Interviewer: The target is an unannotated protein from an Actinomycetota bacterium.

Target sequence: MLVMVQAEVADRLAAAPGDAAYGAPSVKLQWFMKVSRGANIPRPVFIPVPNVDSGLVFGQRVTPIQTSVSQAQIFRVIDAAFNQRRKMLRSALGAIAGGSAAAEKALIAAGIDPTLRGEMLNIDQYVRLAEALN

Starting minibinder sequence: SEEELEEILEIFKKVYGDYEFKELDPDERMGPEIRELFPYVIVYRVRDPDGDDDDYFYLYIFTLP

The predicted pose of the binder on its target:
């Protein structure tokens, strides 16, 4: 796969945990693909005049992570974590877990420090967390 | 191939599931020399329906020959 998007979006799609650009789309895309950031493309060369420079993203389909939960369940956990990204996971996940205590138990069961923020987790960790919350 | 492009598009529709996808004409977005290099390309505008009118990005999906 080769895609081209605005450079800011390309950074987000290819971001790793802890990167400033890391967001829900970053994690969700890793469910489907292994991605890498390509070069920036100046506005006038390949595209009718855009507002900003574009960036390339390379991707390879991956074998889906083995799990008992659905993609939709995993994505709901990711969304919950990033909707309150400044909060610790035990707080951010309270609404979907039935309270902060339940969220903390699920995080510990998944092997995740409950004081971490969602931006510090990779897709594998989100899958284990979704399983523990199910 | 067009099948590969559609598969990648469906992935992005799941990643940006609540966004609006509007198909654009690749020939209006790319010059003829670049189009010859990438005969299999689709272009979409992807917009957050809850955001401002300018809260969008363009998505170009390519397959190599």

Designer: All structures here are models, and whether a substitution strengthens, weakens or maintains binding is decided by computation, not measurement.

Interviewer: The first variant is F12W+V15M, in the binder's first helix. F12 rests against target M1, V3 and L13, and V15 against target P25, K28, L29 and F32. What happens?

Designer: Predicted binding is reduced, so the starting design remains the parent. W12 keeps the same partners. M15 hydrogen-bonds through its backbone to K28 but loses F32, and binder Y16 loses target L13. The larger side chains may crowd this surface, though the pair cannot show which is responsible.

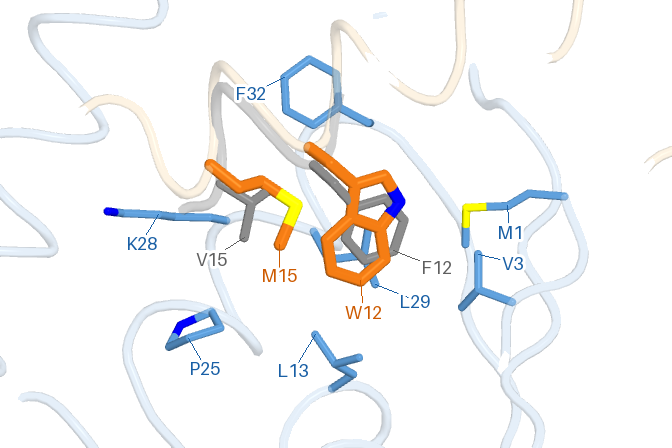
F12W+V15M near target M1, V3, L13, P25, K28, L29 and F32, with old side chains gray, new ones orange and target residues blue. In every panel, a dashed line is a polar contact in that particular model; the text goes by what most predictions agree on, which may be fewer bonds.

Interviewer: What about Y56V+F57Y, in the binder's third strand? Y56 grazes target Q6, while F57 lies against target V5 and V9.

Designer: This variant is inferior by the score and is set aside. Both positions keep their partners, and binder L59 even gains V5, so the contacts don't explain it. A hydroxyl beside the valines may be unwelcome, but Y56V could also matter.

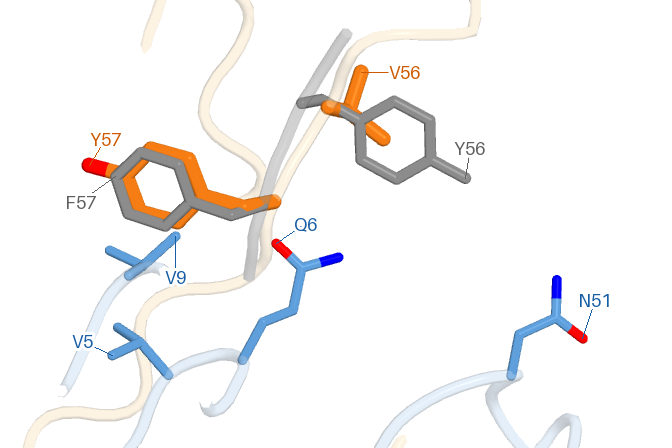
Y56V+F57Y with target V5, Q6, V9 and N51.

Interviewer: In K14A+Y60F, helical K14 touches target F32. Strand residue Y60 contacts target M4 and pairs with it through backbone hydrogen bonding.

Designer: Predicted binding is essentially unchanged, and the parent stays. A14 still touches F32, while F60 keeps both interactions with M4 and adds target F46. Neither the lysine's charge nor the tyrosine's hydroxyl seems essential, unless their effects cancel.

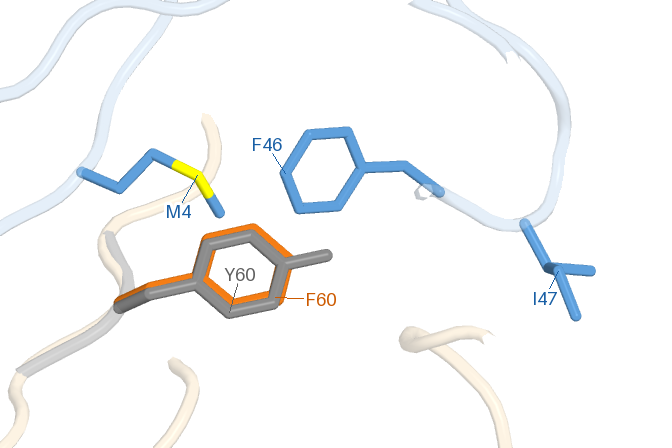
Y60F beside target M4, F46 and I47.

Interviewer: Take G31T+F62L. G31, in a binder loop, has no lasting contact with the target. F62, in the third strand, pairs with the backbone of target L2 and touches L2 and M4.

Designer: Predicted binding is improved, and this becomes the parent. T31 hydrogen-bonds to the backbone of target V45 through both its own backbone and its hydroxyl, and nestles against V45 and I47. L62 preserves the old interactions, and binder L64 now reaches L2. Anchoring the loop is a plausible reason, but neither substitution is tested alone.

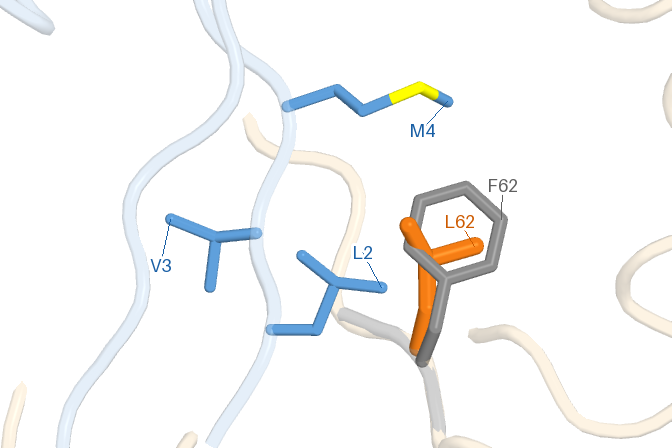
F62L next to target L2, V3 and M4.

Interviewer: How does R29Q fare? In this parent, the binder's loop residue R29 hydrogen-bonds to the backbone of target I47 with both its backbone and its side chain.

Designer: It is computed to be unfavorable, so arginine stays. Q29 keeps only the bond between backbones. Glutamine is shorter and uncharged, and probably serves less well as a donor to I47.

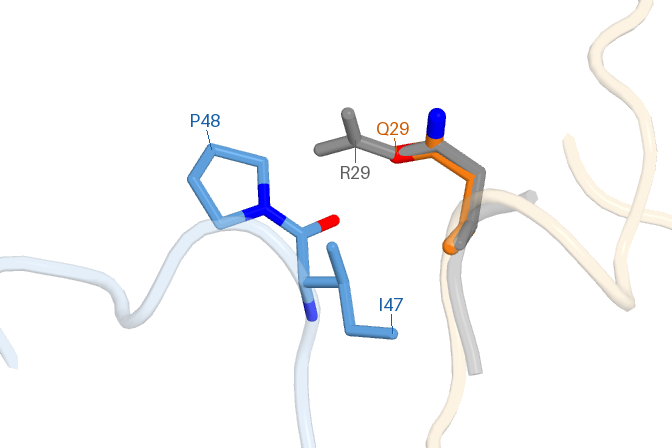
R29Q with target I47 and P48.

Interviewer: And E33Y? E33 sits in the binder's second helix without consistently meeting the target.

Designer: The substitution is predicted to be neutral and isn't kept. Y33 only brushes target V45, and binder L64 loses target L2. A ring at the rim probably buries too little surface to help.

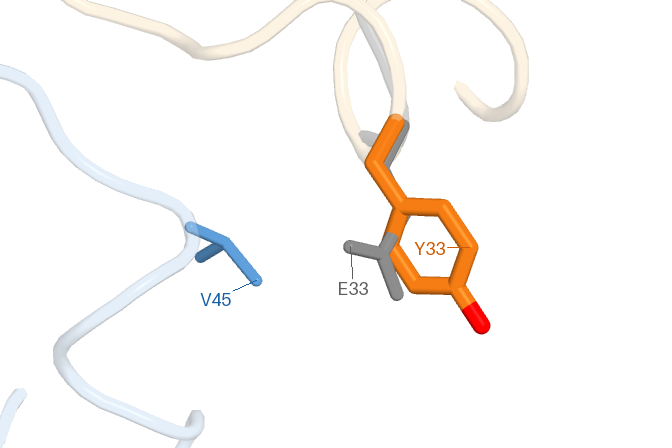
E33Y near target V45.

Interviewer: In the same helix, I34 touches target M4 and V45. What does I34F do?

Designer: It is predicted to stabilize the complex and joins G31T+F62L in the parent. F34 keeps both partners and extends to target I41 and F46, so the ring appears to fill a hydrophobic hollow that isoleucine only partly occupies. The gain comes even though binder T31 loses its side-chain hydrogen bond to V45 and binder F38 loses target L2.

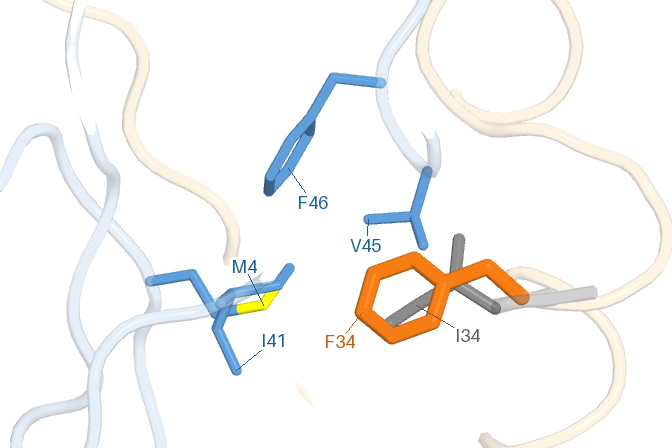
I34F among target M4, I41, V45 and F46.

Interviewer: Consider V15P+L59V. Helical V15 meets target P25, K28, L29 and F32, and strand residue L59 meets target V3.

Designer: Predicted binding is sharply reduced, and the pair is dropped. P15 loses F32, binder F12 loses target M1, and binder I61 loses V3. V59 adds target V5, binder I11 gains target M33, and T31 recovers its side-chain bond, but these don't compensate. Proline lacks the amide hydrogen a helix needs and may distort this one, although L59V could contribute.

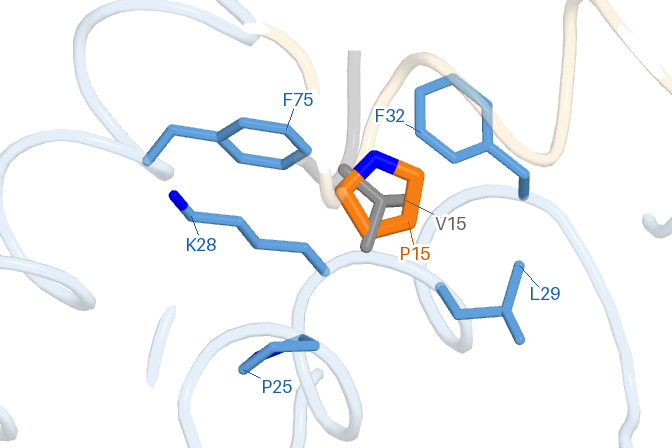
V15P with target P25, K28, L29, F32 and F75.

Interviewer: D27S changes a binder loop residue that makes no persistent contact with the target. What is the result?

Designer: The variant scores about level with the parent, which is retained. Serine doesn't engage the target either, so the lost charge probably matters little here.

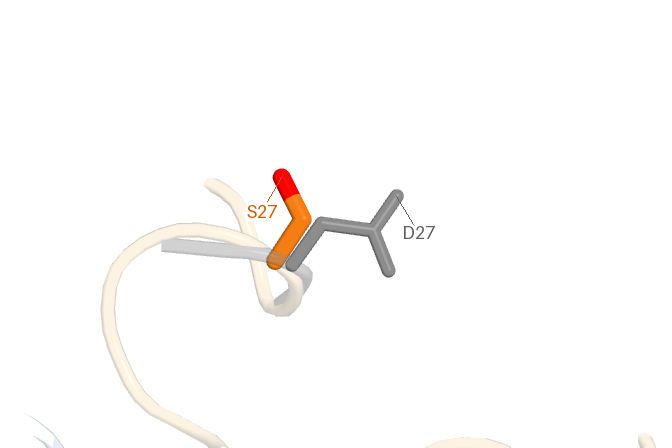
D27S, with no target residue close enough to be drawn.

Interviewer: What about F12W alone? The binder's F12 still sits against target M1, V3 and L13.

Designer: It is predicted to be strongly deleterious, so phenylalanine stays. W12 keeps those partners and adds target L29, but the salt bridge between binder E7 and target R61 disappears. The bulkier ring may shift the helix, which would also fit the decline with F12W+V15M. Touching more residues need not mean fitting better.

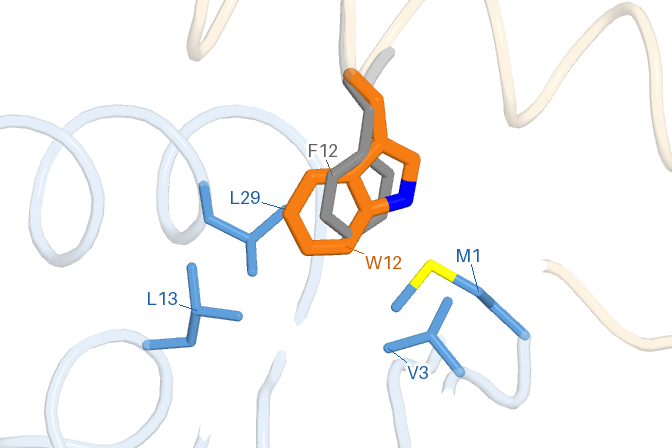
F12W with target M1, V3, L13 and L29.

Interviewer: Next is F34M, replacing the binder ring that contacts target M4, I41, V45 and F46.

Designer: That is predicted to destabilize the complex, and F34 is kept. Methionine reaches just M4 and V45, as isoleucine does. Binder F38 regains target L2 while L64 loses it. Both aliphatic residues miss I41 and F46, which suggests that the ring's breadth matters beyond simple hydrophobicity.

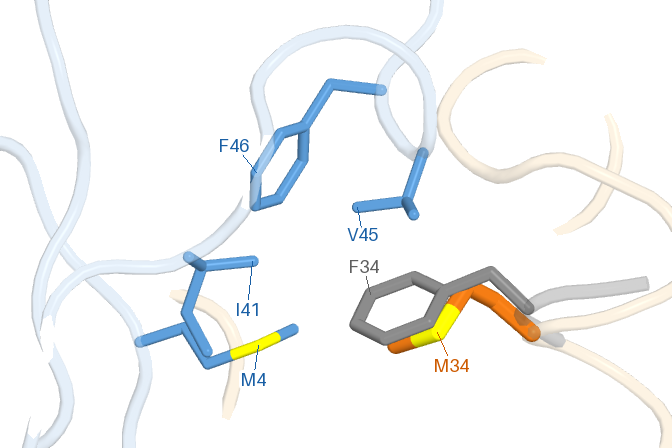
F34M among target M4, I41, V45 and F46.

Interviewer: How does V15A compare? It trims the binder valine lying against target P25, K28, L29 and F32.

Designer: It is inferior by the score and goes no further. Alanine only skims P25, K28 and L29, and misses F32. Since alanine suits helices well, lost hydrophobic contact is the likelier cause.

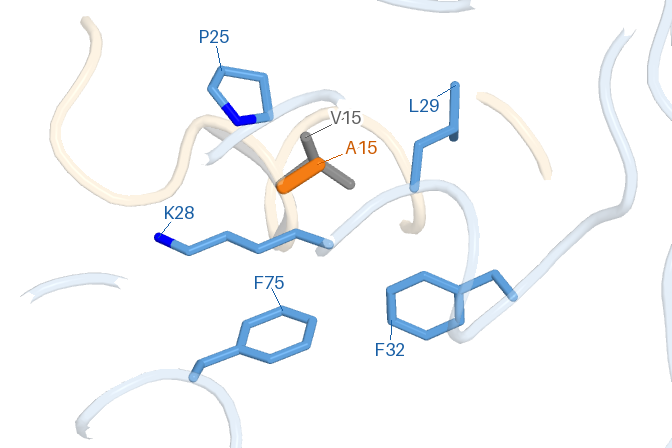
V15A with target P25, K28, L29, F32 and F75.

Interviewer: And R29P, at the binder loop position whose backbone and side chain both bond to target I47?

Designer: This is computed to be highly unfavorable, so the parent stands. P29 retains the backbone bond but has no side-chain donor. Binder L62 also loses target M4, and L64 loses target L2. Proline's rigidity may disturb how the binder sits, which could explain a larger drop than with glutamine.

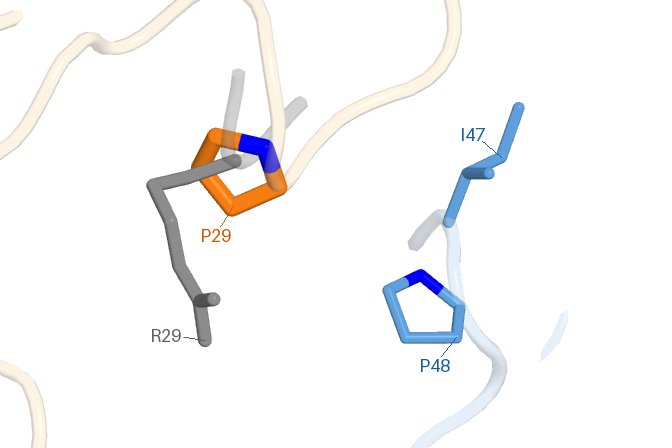
R29P beside target I47 and P48.

Interviewer: In I8V+R29K, I8 in the binder's first helix touches target M1, and R29 has those same bonds to target I47.

Designer: Predicted binding holds about steady, and the parent is not replaced. V8 still touches M1, and K29 preserves both kinds of hydrogen bond. Set beside glutamine and proline, this suggests that a long, positively charged donor suits position 29, though lysine is only seen together with I8V.

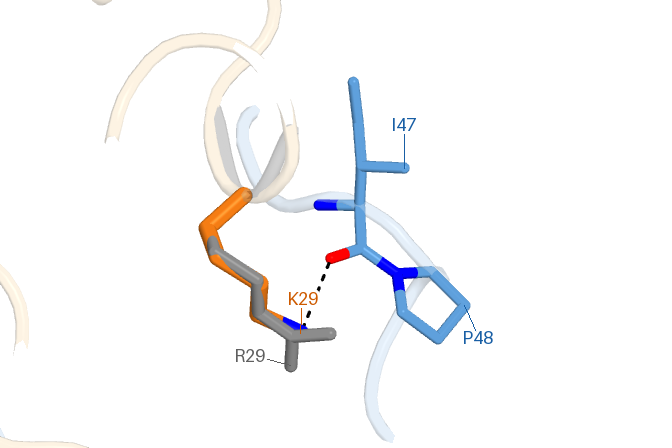
R29K beside target I47 and P48.

Interviewer: What does E28A do? This binder loop glutamate only glances off target I47.

Designer: It is predicted to be neutral and is not carried forward. Alanine makes the same faint contact, so the carboxylate seems to contribute little.

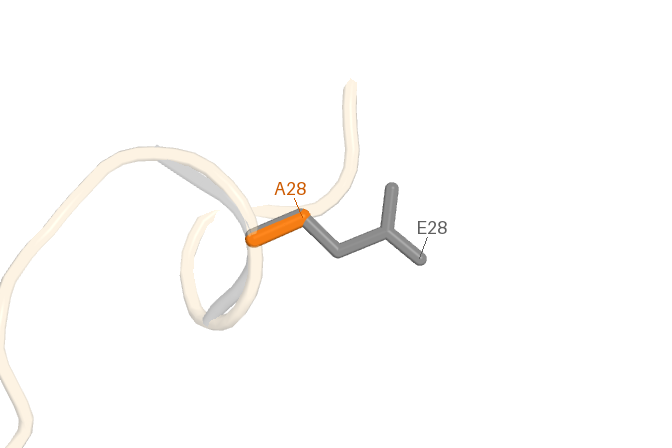
E28A, shown without target residues because none is near enough to draw.

Interviewer: Then there is V15F+M30D. Binder V15 contacts target P25, K28, L29 and F32, while loop residue M30 lightly touches target M4, V45 and I47.

Designer: Predicted binding is greatly reduced, and the parent is kept. The model cannot place this binder reliably, so its contacts can't be interpreted. Phenylalanine may be too large for the valine's site, or aspartate may put a charge against hydrophobic surface, or both.

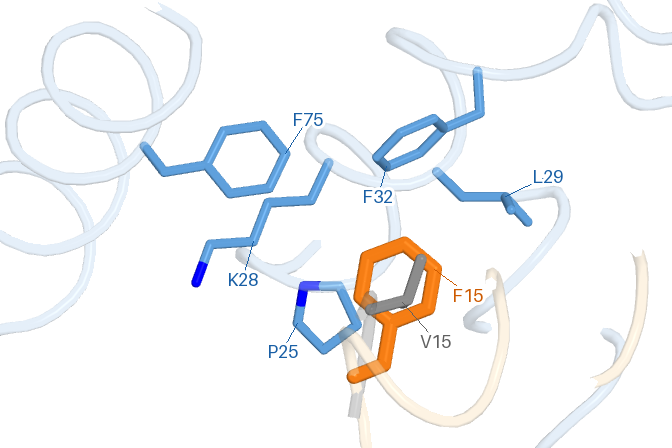
V15F with target P25, K28, L29, F32 and F75.

Interviewer: Which design comes out best overall?

Designer: The one carrying G31T+I34F+F62L. Its predicted binding is much improved over the start, and its interface is modelled with confidence.

Final sequence: SEEELEEILEIFKKVYGDYEFKELDPDERMTPEFRELFPYVIVYRVRDPDGDDDDYFYLYILTLP

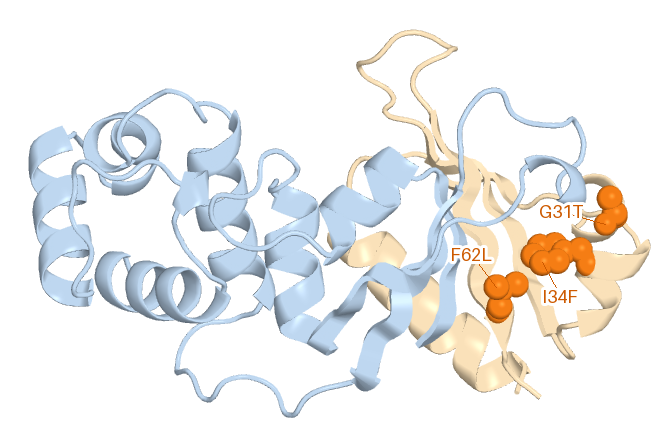
The whole final complex, with the target pale blue, the binder pale orange and side chains that differ from the start as orange spheres.

Interviewer: What does this target want from a binder?

Designer: The predictions favor hydrophobic side chains of well-matched size, supported by backbone pairing. In the binder's first helix, that means phenylalanine at 12 against target M1, V3 and L13, and valine at 15 against P25, K28, L29 and F32. Binder I8, I11 and Y16 extend this face, and E7 forms a salt bridge with target R61.

On the binder's strand, positions 60 and 62 pair with target M4 and L2, carrying an aromatic residue and leucine respectively. F57, L59 and I61 cover target V3, V5 and V9. In the loop, the predictions favor arginine or perhaps lysine at 29, bonding to target I47, and probably threonine at 31 against V45. The clearest single gain is phenylalanine at 34, spanning target M4, I41, V45 and F46.

They disfavor tryptophan at 12, alanine at 15, glutamine or proline at 29, and aliphatic replacements for F34. Proline and larger residues at 15 are also suspect, though seen only in pairs. The substitutions at peripheral binder positions 27, 28 and 33 make little predicted difference.